Mutating a nanobody against an archaeal SufE family protein

The target is an archaeal SufE family protein, or possibly one domain of it: MALSYLKEMQEALIGLEPREMLGELIEIGKGLSQLPEELCSDDNRVSGCVSEVHIIAHLDRHGNIIYEGRADSLIVRGYLAILITALSGMKPQEIVQHAEKEVMRFTSETNITVSMIQSRANAFSNVFKKMIKLAGAL

The starting nanobody, which serves as the first baseline, is: DVQLVESGGGVVQPGGSLRLSCVASGYPFSKILFGWYRQAPGKEREKVAHISRLSTTNYADSAKGRFTISRDESKNTVYLQMNSLRPEDTAAYYCRAMVLSRQKLYWGQGTLVTVSS

Structure prediction before any mutation:
Amino acid sequence: MALSYLKEMQEALIGLEPREMLGELIEIGKGLSQLPEELCSDDNRVSGCVSEVHIIAHLDRHGNIIYEGRADSLIVRGYLAILITALSGMKPQEIVQHAEKEVMRFTSETNITVSMIQSRANAFSNVFKKMIKLAGAL
Amino acid sequence: DVQLVESGGGVVQPGGSLRLSCVASGYPFSKILFGWYRQAPGKEREKVAHISRLSTTNYADSAKGRFTISRDESKNTVYLQMNSLRPEDTAAYYCRAMVLSRQKLYWGQGTLVTVSS
Repeated sequence: MALSYLKEMQEALIGLEPREMLGELIEIGKGLSQLPEELCSDDNRVSGCVSEVHIIAHLDRHGNIIYEGRADSLIVRGYLAILITALSGMKPQEIVQHAEKEVMRFTSETNITVSMIQSRANAFSNVFKKMIKLAGAL
Repeated sequence: DVQLVESGGGVVQPGGSLRLSCVASGYPFSKILFGWYRQAPGKEREKVAHISRLSTTNYADSAKGRFTISRDESKNTVYLQMNSLRPEDTAAYYCRAMVLSRQKLYWGQGTLVTVSS
């Protein structure tokens, strides 16, 4: 289950000071292979985000979800990249039924949003909500 | 890919000390987060300590006050200094590297620590 990655990421990030947490999110975001701009549309844009974020989902030949995305903000991109890695490879039903609990635990245990401005916290929440909605439609 | 080589395990008496070493190669050392994990026979692998790229540390409750994780950039080496060892510290100890930009984990082969009288 790809959710085991989220636990490993939680253990790596727990206890970081807010400034260092932002730095790690930036490093993670730099590593995201981003959805090409020509595939970005209003239909796959995440609503409620101050910065531009796009997410798509599809199934691989085994019925496992594959997410792809793009984010203008490196910090939001880092969070998006964590979720893409954690949730890709799962069955859509597993995501709809189980992902919220695990992602909320990750967020609370790492305090990843504690010192962030509200627009970033809103963006993190809306990215996750979009990913759940996409899984539900598959 | 990151390659990790642990050393420093052995047999010690209760109350003794050991220092484990983990030499990393195959990726810029300064970009790697490290951890030490252990697995006793019949138990699940558990975290002992983590160290970030900027040397921020985090310890399991069982290790606090007795164990110290550190990193030496000049030797590409991560250490676990283990003091006041107890029989329940007996386990195989594993170095773990995490490369956040790749979102990948790498494990060493382990080094055995036995604490017995």

All structures and effects on binding are computed rather than measured, and they may be mistaken.

Round 1 introduces L54→V + T56→S into the binder's CDR2, and the model finds the result far less likely to bind. In the baseline, L54 rests against target E20, while T56 hydrogen-bonds to E20 and touches target L16. The smaller side chains may support this patch less well, but the mutant has no reliable bound structure to confirm it.

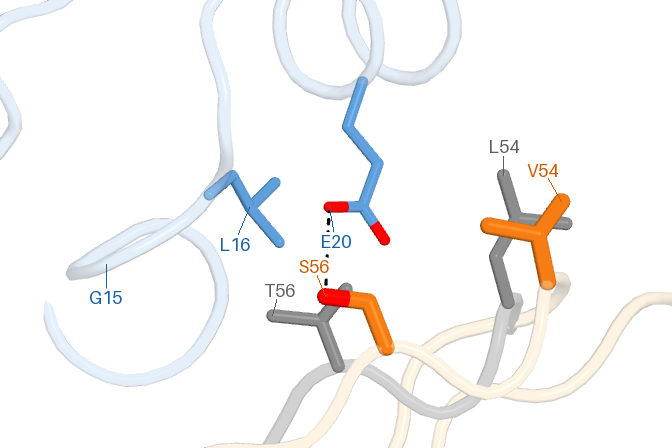
Binder mutations L54→V + T56→S beside target G15, L16 and E20, with old side chains in gray, new ones in orange and target residues in blue. Dashes in these pictures mark polar contacts in a single prediction; the text counts only contacts that most of the models share.

Round 2 tries H50→V + L54→R, which leaves the predicted likelihood of binding about the same. Binder V50 only grazes target E11, giving up the histidine's hydrogen bond to that residue's backbone. Binder R54 still lies against target E20, though close to the like charge of target R19. The pair appears tolerated, but the baseline stays as it is.

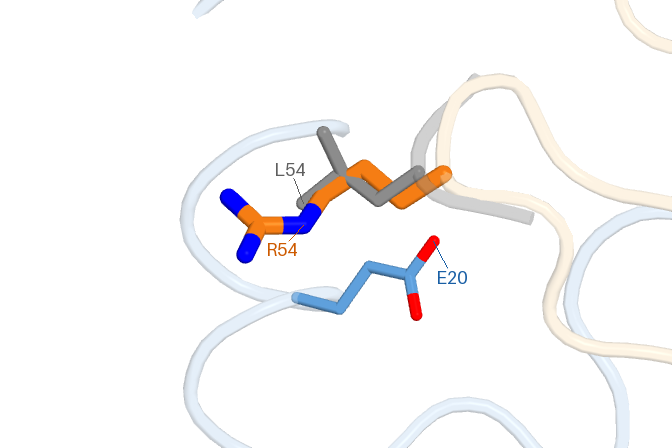
Binder mutation L54→R beside target E20.

In round 3, S52→G + R53→Y makes modelled binding much less likely. Baseline S52 hydrogen-bonds to target E20, and R53 forms a salt bridge with target E24 while leaning on E27. The mutant cannot be placed with confidence; plausibly, this acidic surface misses the serine hydroxyl, the positive charge or both.

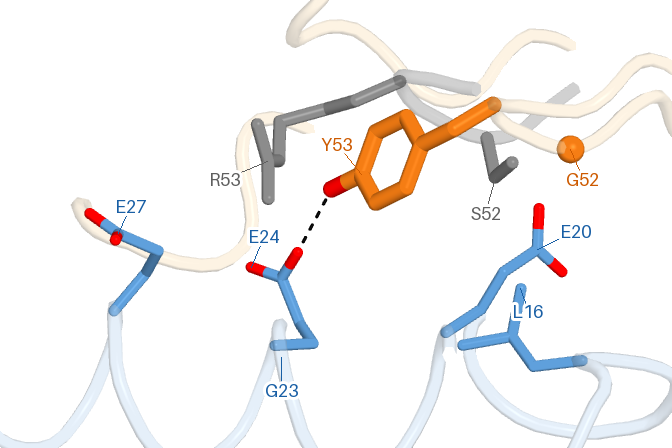
Binder mutations S52→G + R53→Y with target L16, E20, G23, E24 and E27.

Round 4 combines L33→E + R53→K + L100→N, and the predicted chance of binding falls sharply. In the baseline, L33 of CDR1 brushes target A12 and E24, R53 pairs with E24, and L100 of CDR3 sits against target M9, E24 and I28. No dependable complex emerges for the mutant. An added acid near E24 or a polar amide on a partly hydrophobic surface could be costly, as could the lysine.

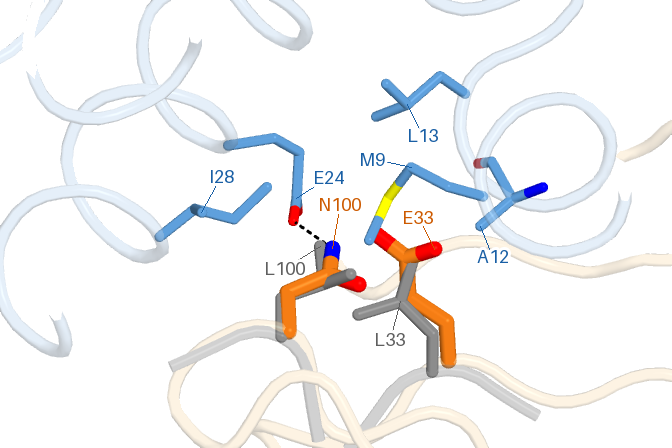
Binder mutations L33→E + L100→N with target M9, A12, L13, E24 and I28.

Round 5 makes L54→R + N58→Y + L105→F, giving a design that is more likely to bind, by the model, and becomes the baseline. Binder R54 and Y58 keep their predecessors' partners, target E20 and I14. In CDR3, F105 extends beyond target E8 to Y5 and M9, so the ring's broader coverage of this helix is a plausible, though not isolated, source of the gain. Elsewhere, binder K47 and H50 gain hydrogen bonds to the backbone of target E11 and I14, respectively, while some packing lapses, including that of binder M98 on target E8.

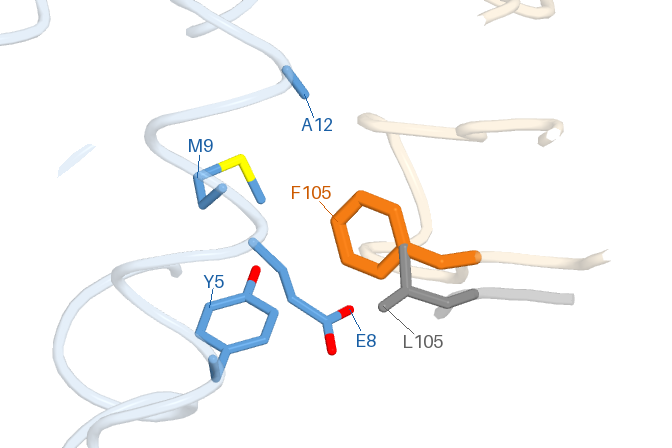
Binder mutation L105→F with target Y5, E8, M9 and A12.

With M98→L + S101→I in round 6, the model judges binding more likely, and both mutations are carried forward. Binder position 98 shifts from target A12 to M9, and position 101 from target E27 to K30. Aliphatic side chains may suit the methionine and the lysine's hydrocarbon stem. The gain comes despite the loss of a salt bridge between binder R96 and target E8, and of the contact between binder F105 and target Y5.

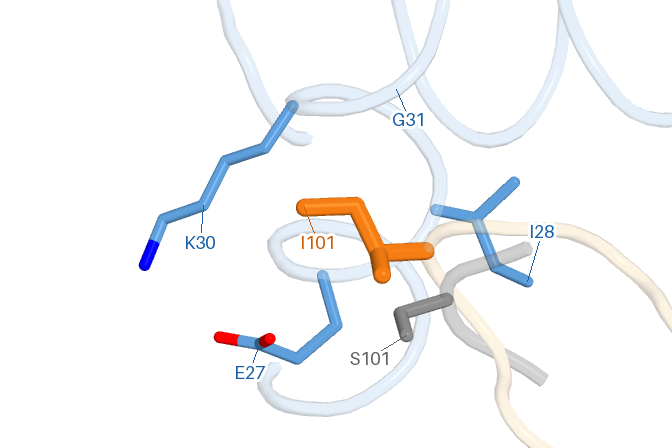
Binder mutation S101→I with target E27, I28, K30 and G31.

Round 7 tests I32→L + H50→V; binding is predicted to be more likely, and the pair joins the baseline. Binder position 32 has no stable contact with the target before or after. V50 merely skims target E11 and I14, whose backbones the histidine had hydrogen-bonded. Binder F105 regains target Y5, and L100 trades target M9 and L13 for E27. These contacts do not readily explain the improvement, and V50 brought no net gain in different company in round 2.

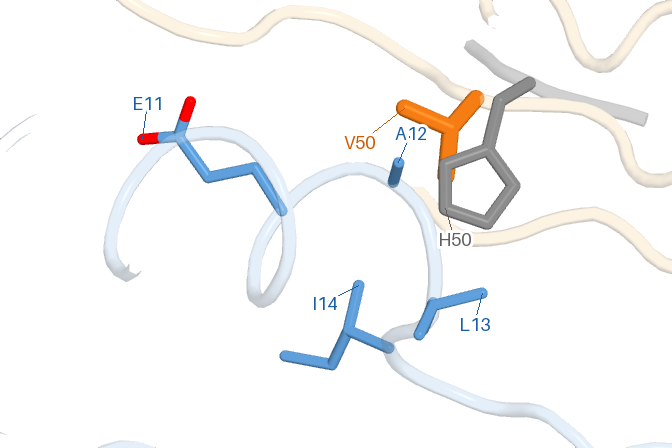
Binder mutation H50→V with target E11, A12, L13 and I14.

The round 8 variant, R54→K + Y58→P, is far less likely to bind in the model's estimate. Binder K54 hardly reaches target E20, P58 meets target G15 instead of I14, and T56 loses target L16. Proline removes the aromatic surface and may also disturb the binder's backbone, although its effect cannot be separated from that of the lysine.

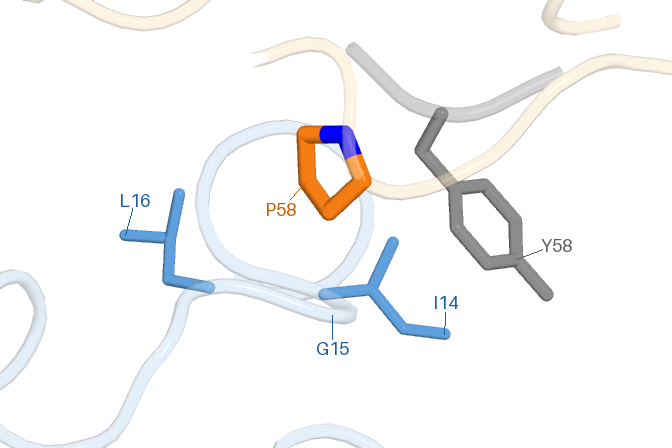
Binder mutation Y58→P with target I14, G15 and L16.

Round 9 brings L33→R + L100→F + I101→L, and the computed likelihood of binding drops steeply. Binder R33 replaces light contacts with hydrogen bonds to the backbone of target A12 and I14, and F100 adds target M9, A12 and L13. Meanwhile, binder position 101 loses target G31, L98 loses target M9, and T56 loses target L16. The larger residues may displace their neighbours or bury an unpaired charge, so added contacts need not mean a better fit.

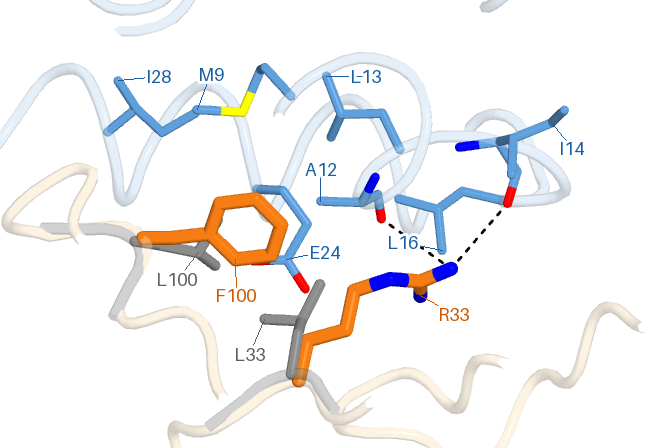
Binder mutations L33→R + L100→F with target M9, A12, L13, I14, L16, E24 and I28.

For R54→G + Y58→L, in round 10, the model rates binding much less likely. Binder G54 keeps only a glancing contact with target E20, while L58 still rests on target I14. A more flexible CDR2 or the loss of the ring could be responsible.

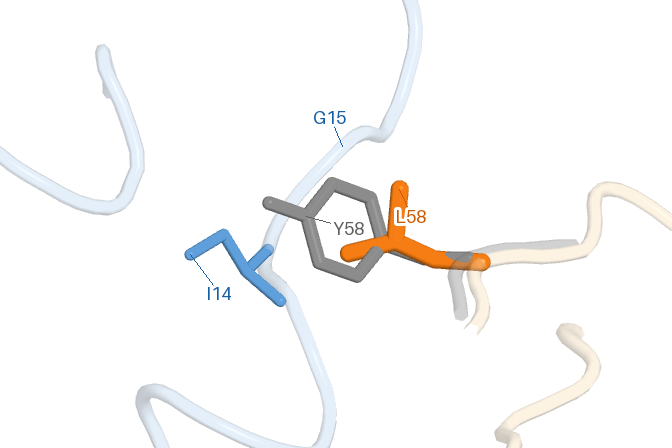
Binder mutation Y58→L with target I14 and G15.

Round 11 pairs L33→Y + R54→K and is predicted to be far less likely to bind. Binder Y33 presses against target L13, L16 and E24 and hydrogen-bonds to E24, whereas K54 again has little contact with target E20. The weaker packing at 54 may outweigh these additions, or the space at 33 may be too tight for tyrosine.

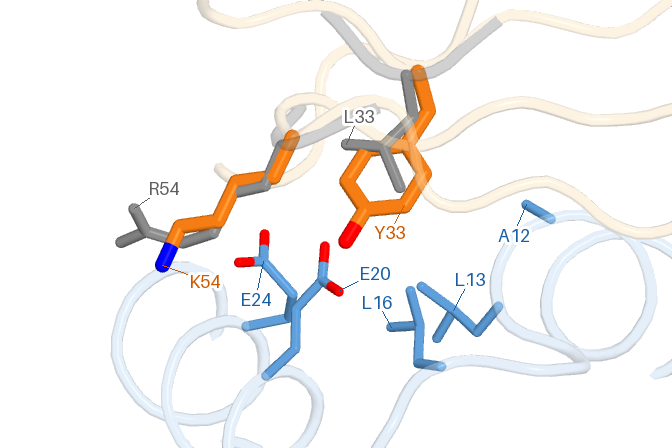
Binder mutations L33→Y + R54→K with target A12, L13, L16, E20 and E24.

In round 12, Y58→F + F105→L greatly lowers the modelled chance of binding. Binder F58 retains target I14 and adds G15, but L105 withdraws from target Y5 and M9, keeping only E8. This mirrors round 5 and supports a role for the ring at 105, though the missing hydroxyl at 58 may also matter.

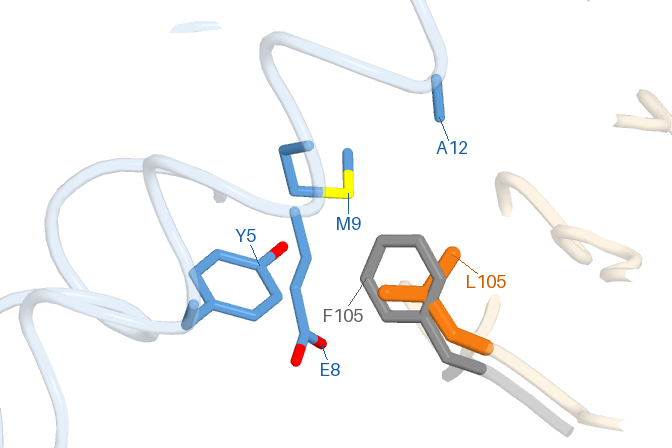
Binder mutation F105→L with target Y5, E8, M9 and A12.

Round 13 applies V50→K + R96→L + I101→Y, leaving the design much less likely to bind, by the model. Binder K50 hydrogen-bonds to the backbone of target A12 and I14, and Y101 preserves the contacts with target K30 and G31. However, binder position 96 loses target A12 and T56 loses target L16. These losses, or the cost of partly burying a lysine, may account for the result.

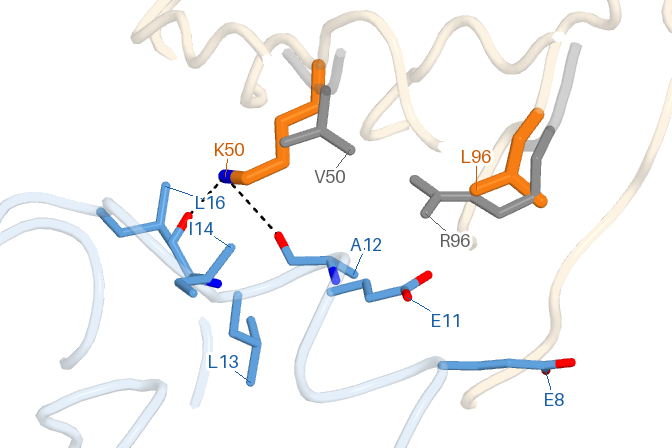
Binder mutations V50→K + R96→L with target E8, E11, A12, L13, I14 and L16.

After Y58→H + F105→K in round 14, predicted binding is far less likely. Binder H58 stays on target I14, and K105 forms a salt bridge with target E8 but abandons Y5 and M9. Nearby, binder L98 loses target M9, and L100 exchanges target E27 for M9. An ion pair seems a poor substitute for aromatic packing here, although the histidine may share the blame.

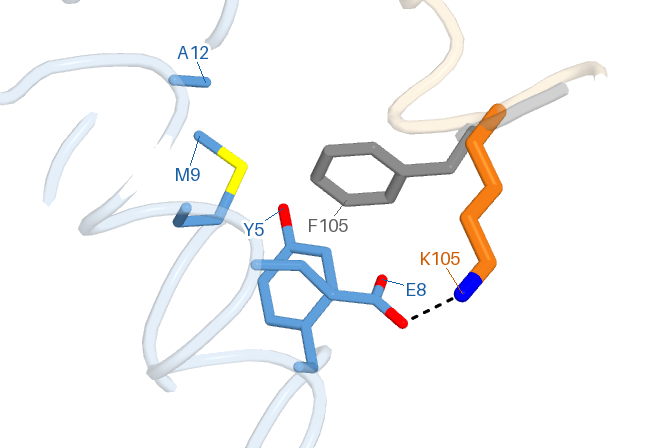
Binder mutation F105→K with target Y5, E8, M9 and A12.

Round 15 examines R53→K + L100→K, which the model considers much less likely to bind. Baseline R53 pairs with target E24, and L100 lies across target E24, E27 and I28; the mutant yields no trustworthy complex. Positive charge alone appears insufficient for this acidic helix. As in round 4, both positions change together, so their separate contributions are unknown.

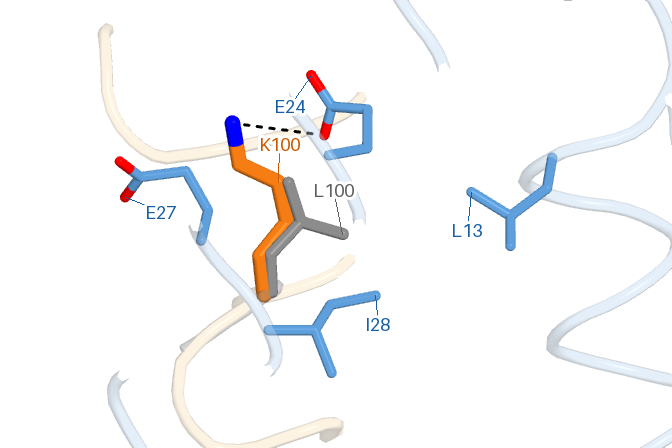
Binder mutation L100→K with target L13, E24, E27 and I28.

The best design overall is the baseline set in round 7, carrying I32→L + H50→V + L54→R + N58→Y + M98→L + S101→I + L105→F. Its interface is modelled with confidence, and it is predicted to be far more likely to bind than the starting nanobody. Its sequence is: DVQLVESGGGVVQPGGSLRLSCVASGYPFSKLLFGWYRQAPGKEREKVAVISRRSTTYYADSAKGRFTISRDESKNTVYLQMNSLRPEDTAAYYCRALVLIRQKFYWGQGTLVTVSS

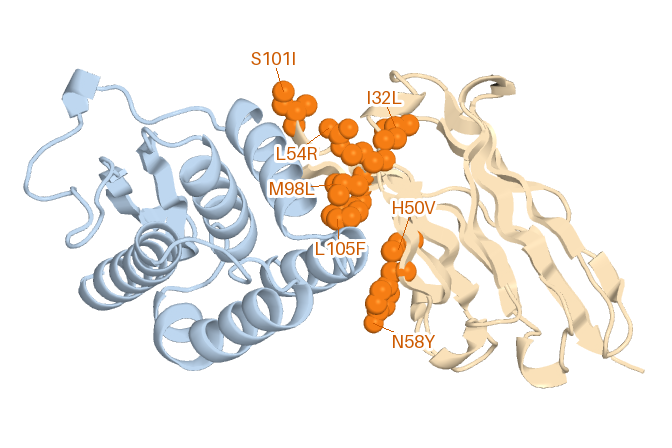
The whole final complex, with the target in pale blue, the binder in pale orange and side chains that differ from the start as orange spheres.

Against this target, the predictions favor a largely hydrophobic CDR3: an aromatic F105 over target Y5, E8 and M9, with aliphatic L98 on target M9, L100 on target E24, E27 and I28, and I101 on target K30 and G31. Binder R96 rests on target A12, and Q103, never mutated, hydrogen-bonds to target Y5, T85 and the backbone of A81. In CDR2 they favor the hydroxyls of S52 and T56 for target E20, arginines at 53 and 54 for target E24 and E20, respectively, and a tyrosine at 58 against target I14. The binder's framework residues Y37 and K47 meet target E11.

The predictions disfavor designs with charged or aromatic residues at binder position 33, polar residues at 100, no ring at 105, or lysine in place of the CDR2 arginines. Because every round changes several residues, these preferences remain inferences. Taken together, they favor preserving close packing across both loops over gaining a hydrogen bond or salt bridge at its expense.